The target is ribosomal RNA large subunit methyltransferase E from Moraxellaceae. Its site is largely helical, with aromatic and aliphatic side chains flanked by charged ones and by short stretches of loop.

Target sequence: MTKYAKIAVVLIEKQQKASMATRITNKKLSKSSRAWIKEHLDDHYVKLAHRDGYRARAAYKLLEINDKLQLIKKGMTVVDLGSAPGSWSQVAGKIVGESGKLIASDILPMDTLENVTFIQGDFRKQEIFDKIMTEVAGKKVNIVLSDMAPNTSGFAAVDQPRMIYLCELAVDFASQVLDEGGSLIVKVFQGEGSDALRKQMQQTFRKVRSIKPAASRARSKEMYWVATM

The starting design is a helical minibinder of 84 residues: SESEAAVHLAEMLAVFEARFGNDPAAEELRRQFEEVIEEARRAGEESRAEQSDFFSRAMEVLSQYFAGKGRSELNDFLNELLSD

The two are predicted to dock like this:
Amino acid sequence: MTKYAKIAVVLIEKQQKASMATRITNKKLSKSSRAWIKEHLDDHYVKLAHRDGYRARAAYKLLEINDKLQLIKKGMTVVDLGSAPGSWSQVAGKIVGESGKLIASDILPMDTLENVTFIQGDFRKQEIFDKIMTEVAGKKVNIVLSDMAPNTSGFAAVDQPRMIYLCELAVDFASQVLDEGGSLIVKVFQGEGSDALRKQMQQTFRKVRSIKPAASRARSKEMYWVATM
Amino acid sequence: SESEAAVHLAEMLAVFEARFGNDPAAEELRRQFEEVIEEARRAGEESRAEQSDFFSRAMEVLSQYFAGKGRSELNDFLNELLSD
Repeated sequence: MTKYAKIAVVLIEKQQKASMATRITNKKLSKSSRAWIKEHLDDHYVKLAHRDGYRARAAYKLLEINDKLQLIKKGMTVVDLGSAPGSWSQVAGKIVGESGKLIASDILPMDTLENVTFIQGDFRKQEIFDKIMTEVAGKKVNIVLSDMAPNTSGFAAVDQPRMIYLCELAVDFASQVLDEGGSLIVKVFQGEGSDALRKQMQQTFRKVRSIKPAASRARSKEMYWVATM
Repeated sequence: SESEAAVHLAEMLAVFEARFGNDPAAEELRRQFEEVIEEARRAGEESRAEQSDFFSRAMEVLSQYFAGKGRSELNDFLNELLSD
């Protein structure tokens, strides 16, 4: 047993002694280990994305959300807003399969994906909204996805209102197209205006849940709300 | 000096064992994780790329264990590791 394995044994023994009076789930890393792991976890997700054929590490955020909540299922109809470069479309498209339908939309171009219908344009415009709904073809929309975020300026006073606006667009779209029992998964930045937005969403949706994926980094204000009709 | 990866991975394993050490299936994880730690120690000082490689190998060991438990448990473990 090496020096480092002996250190690990000592830490385990200390935790076991405390468990007579405390929860084992309170065991924590040192500050330096936490920092080191945060740094290399991002690199790991990049490597995984390349290995697994995903266009971006953001794919693992949706995989984690769906592993926990089991919202996206085979045969469902899903709309992916702000879809480019397409990592969430890859995940959702694979899950819904050929029996389902995934419609992706973005103002930016997106390379073709199998089993994904892509509509380039601004979904706020009636023309684009109508094209999306034509591809839905009268089916019930089960899930709306939005991983939209503004290009960060680094100033919360600028970035936060821009993020709230993108969230409102996604919420507004979802409220128009989701069927009964359908869900919106939307990126949000914790901060000014987010509490008010959540209260507004609770007037439209029956349930709003919060999730922070491990693929989202701890210092990011990023979190995801899952709103169900 | 000594491997940074080995130091940090050993601490990560300690946290894992505090939560899952009573699970018989965790024995194989511990063995594989310790192999990664030992290889890091033998390497000594590492580049950032080498540290990232050791970390990714440790993460694959964790992923294999949690594949049998449900993937949401891996995410919960990682979130708790990084909290506070």

All structures and outcomes described here are computed, not measured experimentally. Each variant carries edits to the binder and is compared with the parent, the best design so far.

## A14W and R41M

Binder Ala14, in helix 1, grazes target Lys27, while Arg41, in helix 2, has no steady partner. The variant brings no predicted gain or loss and is set aside. Trp14 rests against target Gln15 and Lys27, and Met41 against Ile7, but these peripheral contacts apparently add little.

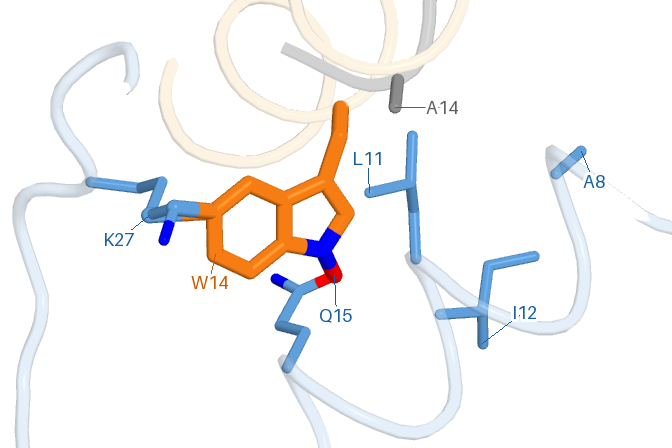
A14W near target Gln15 and Lys27, with the old side chain gray, the new one orange and target residues blue. These views use one predicted model apiece and draw its polar contacts as dashes; a bond that most other predictions lack is treated as absent in the text.

## V7R and L82S

Binder Val7 makes no lasting contact, while Leu82, in helix 4, lies against target Ile37 and Lys38. The computed outcome is essentially no change, so the parent stays. Arg7 brushes target Ser32. Ser82 gives up target Ile37 but adds a backbone hydrogen bond to Lys38, possibly an even exchange.

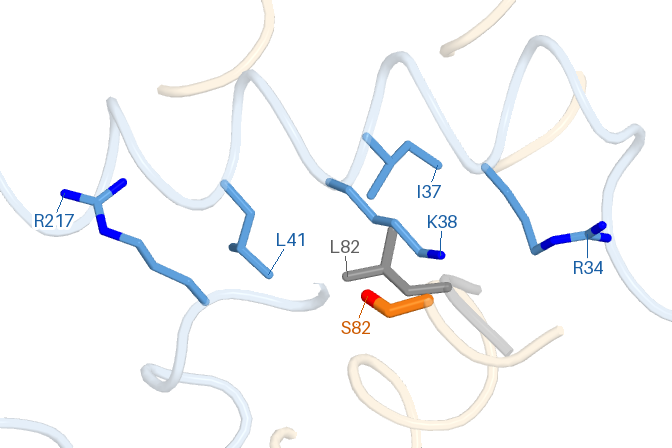
L82S beside target Ile37 and Lys38.

## L9T and R41Y

Binder Leu9 sits against target Trp36, and Arg41 is unengaged. The edits have no appreciable effect on predicted binding and are not retained. The shorter Thr9 scarcely reaches Trp36, a loss perhaps offset by Tyr41 meeting target Lys3 and Tyr4.

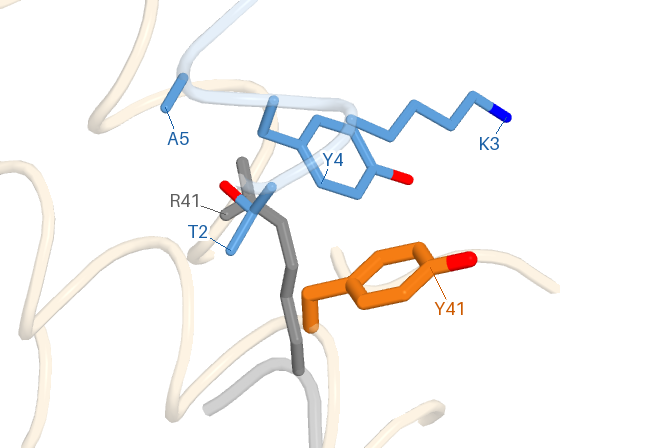
R41Y near target Lys3 and Tyr4.

## E4I, R41L and F55E

Binder Glu4 skims target Trp36, Arg41 is free, and Phe55, in helix 3, nestles among target Trp36, Ile37, His40, Leu41 and His44. With these edits, the complex is expected to be less stable. The pose shifts: Ile4 has no steady partner, Leu41 of the binder meets target Leu11, and Glu55 retains only Trp36. Placing a carboxylate in a largely nonpolar patch is the likeliest cause.

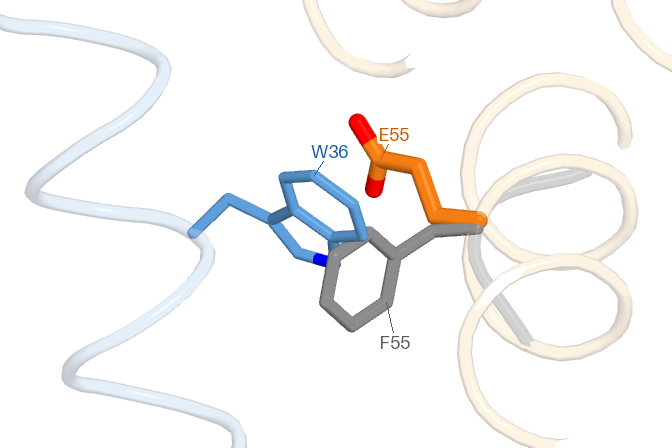
F55E beside target Trp36, with the old binder laid onto the new pose.

## H8F, R48A and L78A

Binder His8 touches target Ser32 and Trp36 and hydrogen-bonds to Ser33. Binder Arg48 forms salt bridges with target Glu39 and Asp43, and Leu78 contacts target Ala214. The edits seem to hurt predicted binding greatly. No reliable pose emerges, so the loss of polar anchors and packing is only a plausible explanation.

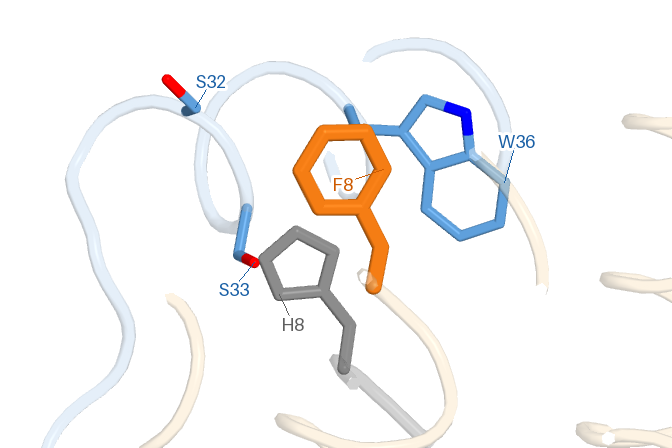
H8F with target Ser32, Ser33 and Trp36.

## E17Q, R48L and L82P

Binder Glu17 has no regular partner, Arg48 pairs with target Glu39 and Asp43, and Leu82 touches target Ile37 and Lys38. When the edits are introduced, the modelled complex is far weaker. The binder cannot be placed confidently. Leucine cannot form salt bridges, and proline may distort the end of helix 4.

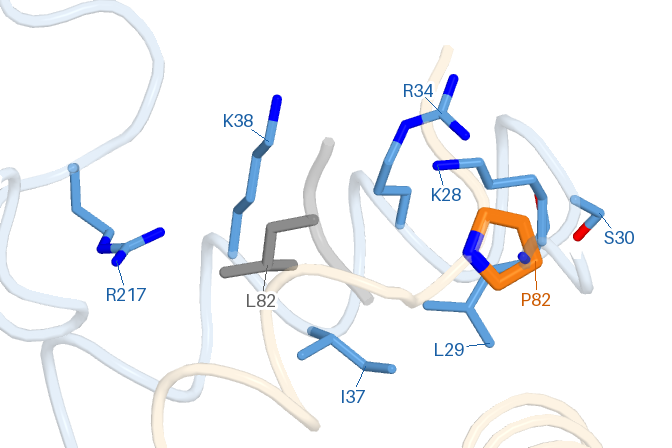
L82P near target Ile37 and Lys38, with the variant laid onto the parent's pose.

## M12D, S52M and S56P

Binder Met12 lies on target Ile37, Ser52 hydrogen-bonds to target His40 and Asp43, and Ser56 to His44. The variant is dropped, being predicted to bind far worse. Its pose is uncertain, and each edit is suspect: aspartate puts charge beside a hydrophobe, methionine removes a hydroxyl, and proline interrupts helix 3.

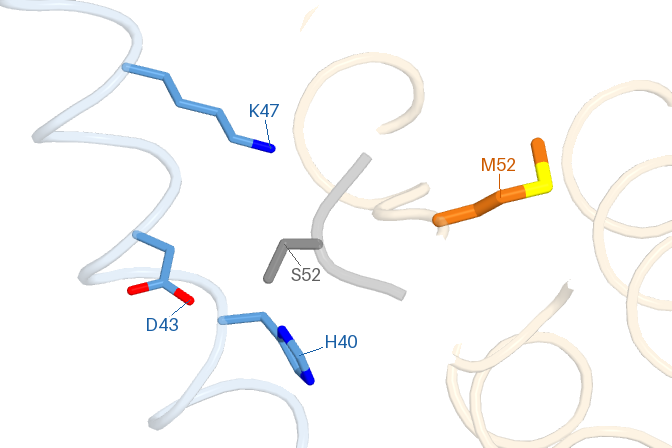
S52M near target His40, Asp43 and Lys47, with the variant laid onto the parent's pose.

## E38I, S56Y and L82F

Binder Glu38 lacks a steady contact, Ser56 bonds to target His44, and Leu82 meets target Ile37 and Lys38. The predicted outcome is a loss. Ile38 remains unengaged, while Phe82 additionally reaches target Arg34 and Leu41. Tyr56 trades its hydrogen bond for packing, and binder Ser52 loses its bond to target Asp43, suggesting that bulk compensates poorly for polar pairing here.

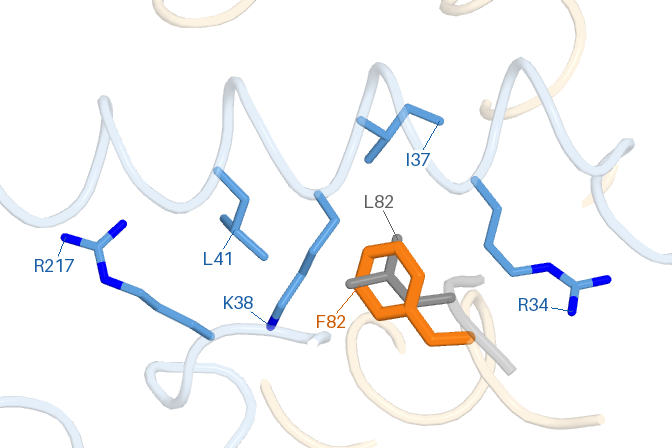
L82F among target Arg34, Ile37, Lys38 and Leu41.

## N75Y and L82T

In binder helix 4, Asn75 touches target Glu64, and Leu82 touches Ile37 and Lys38. The edits improve predicted binding, and this variant becomes the parent. Tyr75 spans target Glu64, Asp67 and Lys68, hydrogen-bonding to Asp67. Thr82 makes a backbone hydrogen bond to target Lys38, which also gains a salt bridge with binder Asp84. Tyrosine plausibly suits this charged surface by offering both a broad ring and a polar tip, although neither edit is tested alone.

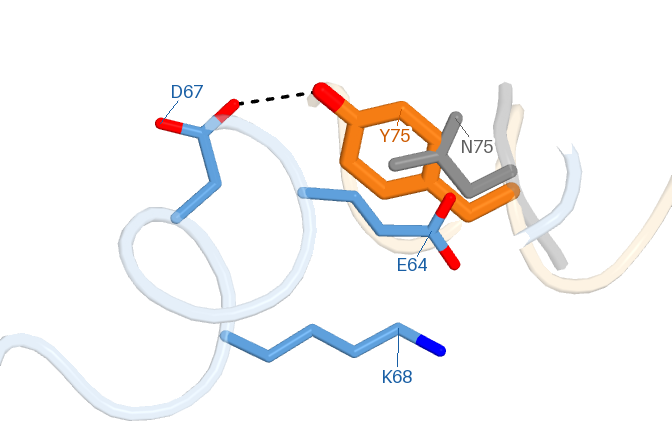
N75Y beside target Glu64, Asp67 and Lys68.

## R48P and T82L

Binder Arg48 bridges target Glu39 and Asp43, and Thr82 bonds to target Lys38. If the binder acquires these edits, the complex is predicted to be less stable. Pro48 merely grazes target His40. Leu82 recovers target Ile37, but the backbone bond and binder Asp84's salt bridge to Lys38 disappear. Lost polar contacts at either position could be responsible.

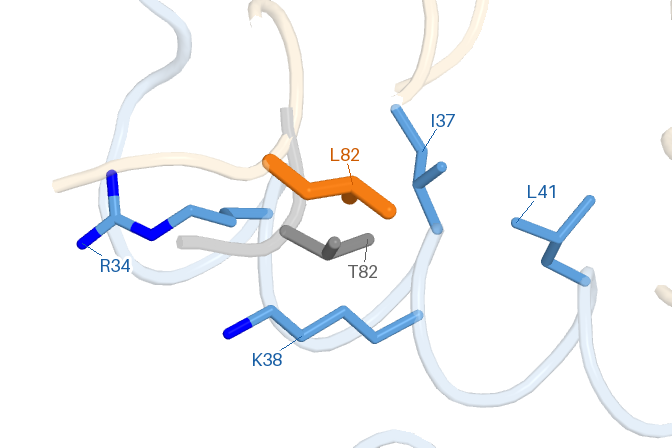
T82L beside target Ile37 and Lys38.

## R48F, S56D and S72P

Binder Arg48 pairs with target Glu39 and Asp43, Ser56 bonds to target His44, and Ser72 brushes target Asp67 and Lys68. The edits seem to help in the model, and all are carried into the new parent. Phe48 lies across target Glu39, His40 and Asp43, and Pro72 meets Lys68. Asp56 keeps the His44 bond and adds a salt bridge to target Lys47. The ring's packing may replace arginine's ionic contacts, and proline is probably tolerated because it sits early in helix 4.

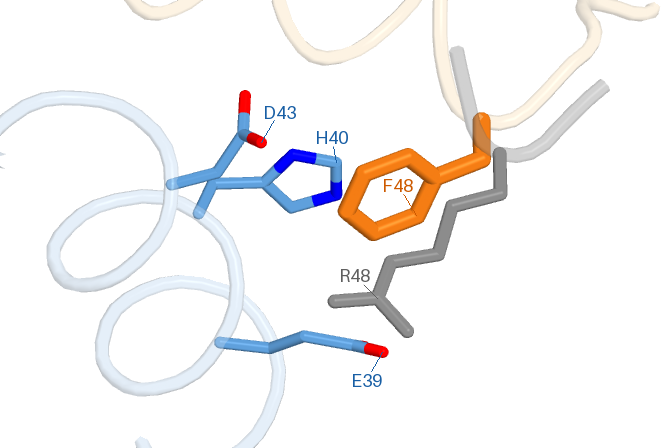
R48F beside target Glu39, His40 and Asp43.

## A14G, D76E and L78Y

Binder Ala14 skims target Ile24, Asp76 forms a salt bridge with target Lys68, and Leu78 touches target Ala214. With the edits introduced, the computed complex is weaker. Tyr78 adds target Leu41, but Gly14 and Glu76 hold no steady contacts, and binder Asn79 loses its bond to the backbone of target Lys212. Retaining charge at position 76 apparently cannot preserve the bridge without suitable geometry.

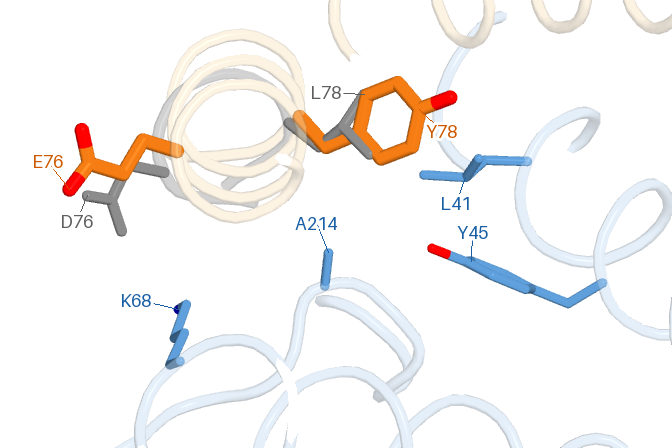
L78Y and D76E near target Leu41, Lys68 and Ala214.

## D53I and D84M

Binder Asp53 hardly reaches target Lys47, while the terminal Asp84 pairs with target Arg34 and Lys38. The variant shows neither gain nor loss in predicted binding, and the parent stands. Ile53 is unengaged, and Met84 makes a backbone hydrogen bond to Arg34. The terminal salt bridges appear dispensable, perhaps because they are exposed to solvent.

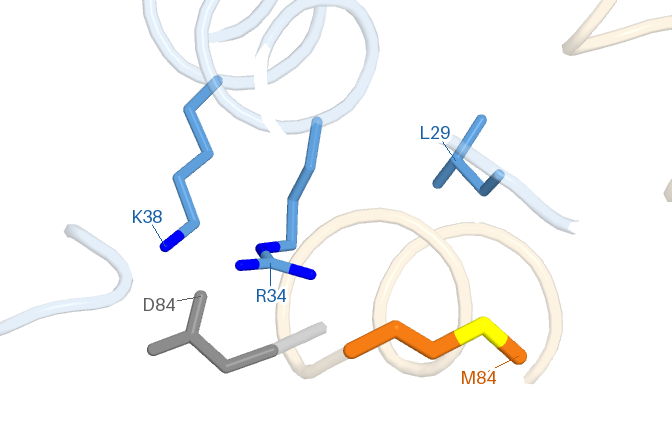
D84M near target Arg34 and Lys38.

## M12Q and Y75W

Binder Met12 contacts target Ile37, and Tyr75 covers target Glu64, Asp67 and Lys68. The computed outcome is a large loss. Gln12 still meets Ile37, though with a more polar side chain. Trp75 keeps the Asp67 bond but leaves Lys68 for target Tyr45 and Ala214. It may crowd binder Leu78 and Asn79, which both lose contacts with the target loop.

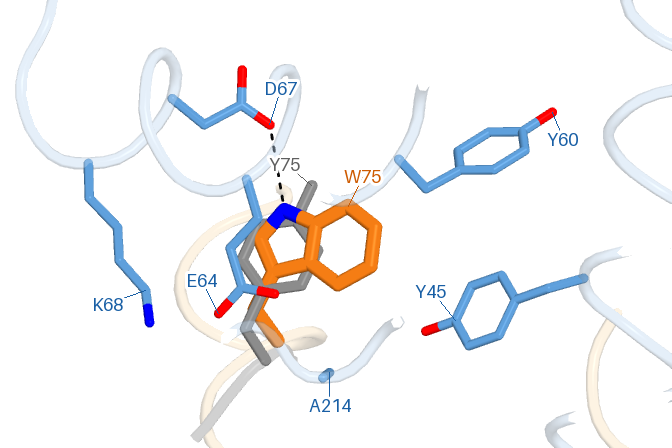
Y75W among target Tyr45, Glu64, Asp67 and Ala214.

## D56Q, Y75H and L78I

Binder Asp56 engages target His44 and Lys47, Tyr75 spans target Glu64, Asp67 and Lys68, and Leu78 meets target Ala214. The edits sharply weaken predicted binding. Gln56 only leans on Lys47, His75 keeps the Asp67 bond but covers less surface, and Ile78 adds target Leu41. The lost charge and smaller ring are likely contributors.

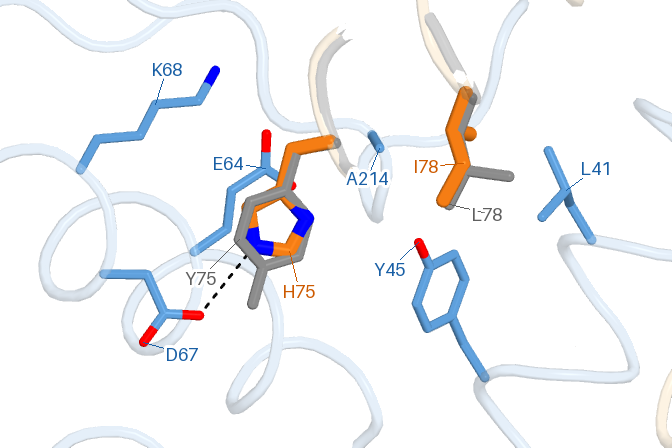
Y75H and L78I near target Leu41, Glu64, Asp67 and Ala214.

## F48K and S52R

Binder Phe48 covers target Glu39, His40 and Asp43, and Ser52 hydrogen-bonds to the latter two. With these edits, the complex is expected to be far less stable. Lys48 only brushes Glu39, and Arg52 touches His40 and Asp43 without those bonds. Close fit seems to matter more than complementary charge here.

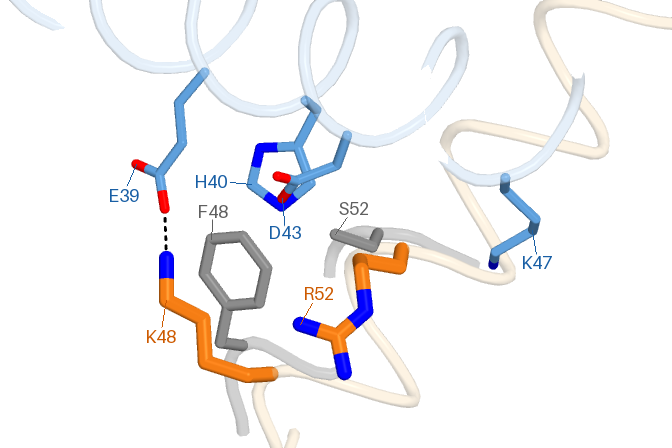
S52R and F48K near target Glu39, His40 and Asp43.

## The final design

The best design carries R48F, S56D, S72P, N75Y and L82T. It is predicted to bind far better than the start, with a confidently modelled interface.

Final sequence: SESEAAVHLAEMLAVFEARFGNDPAAEELRRQFEEVIEEARRAGEESFAEQSDFFDRAMEVLSQYFAGKGRPELYDFLNELTSD

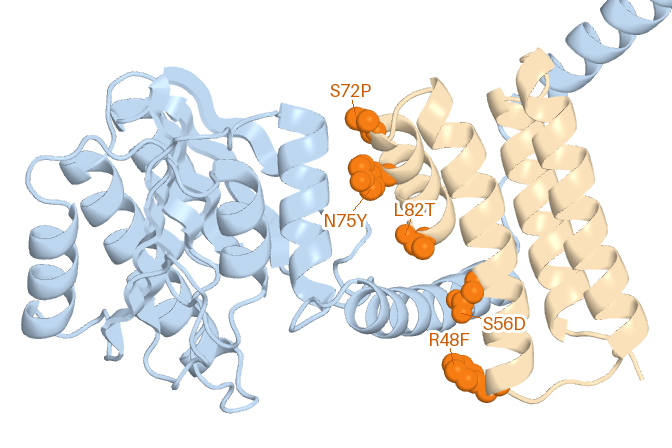
The final complex, with the target pale blue, the binder pale orange and side chains that differ from the start as orange spheres.

The predictions favor a nonpolar center, with binder Phe55, Met12 and Met59 covering target Trp36, Ile37 and Leu41. Around it they favor fitted polar groups: binder His8 and Glu11 at target Ser33, a small hydroxyl at position 52 for target His40 and Asp43, and aspartate at 56 for target His44 and Lys47. Phenylalanine at binder position 48 and tyrosine at 75 suit the charged flanks, supported by Pro72, Asp76, Leu78 and a small polar residue at 82.

Because the edits come in groups, these preferences remain inferences. The predictions disfavor polar replacements at binder positions 12 and 55, long side chains at 52, other rings at 75, proline at 48, 56 or 82, and bulk that gains contact at the expense of existing hydrogen bonds.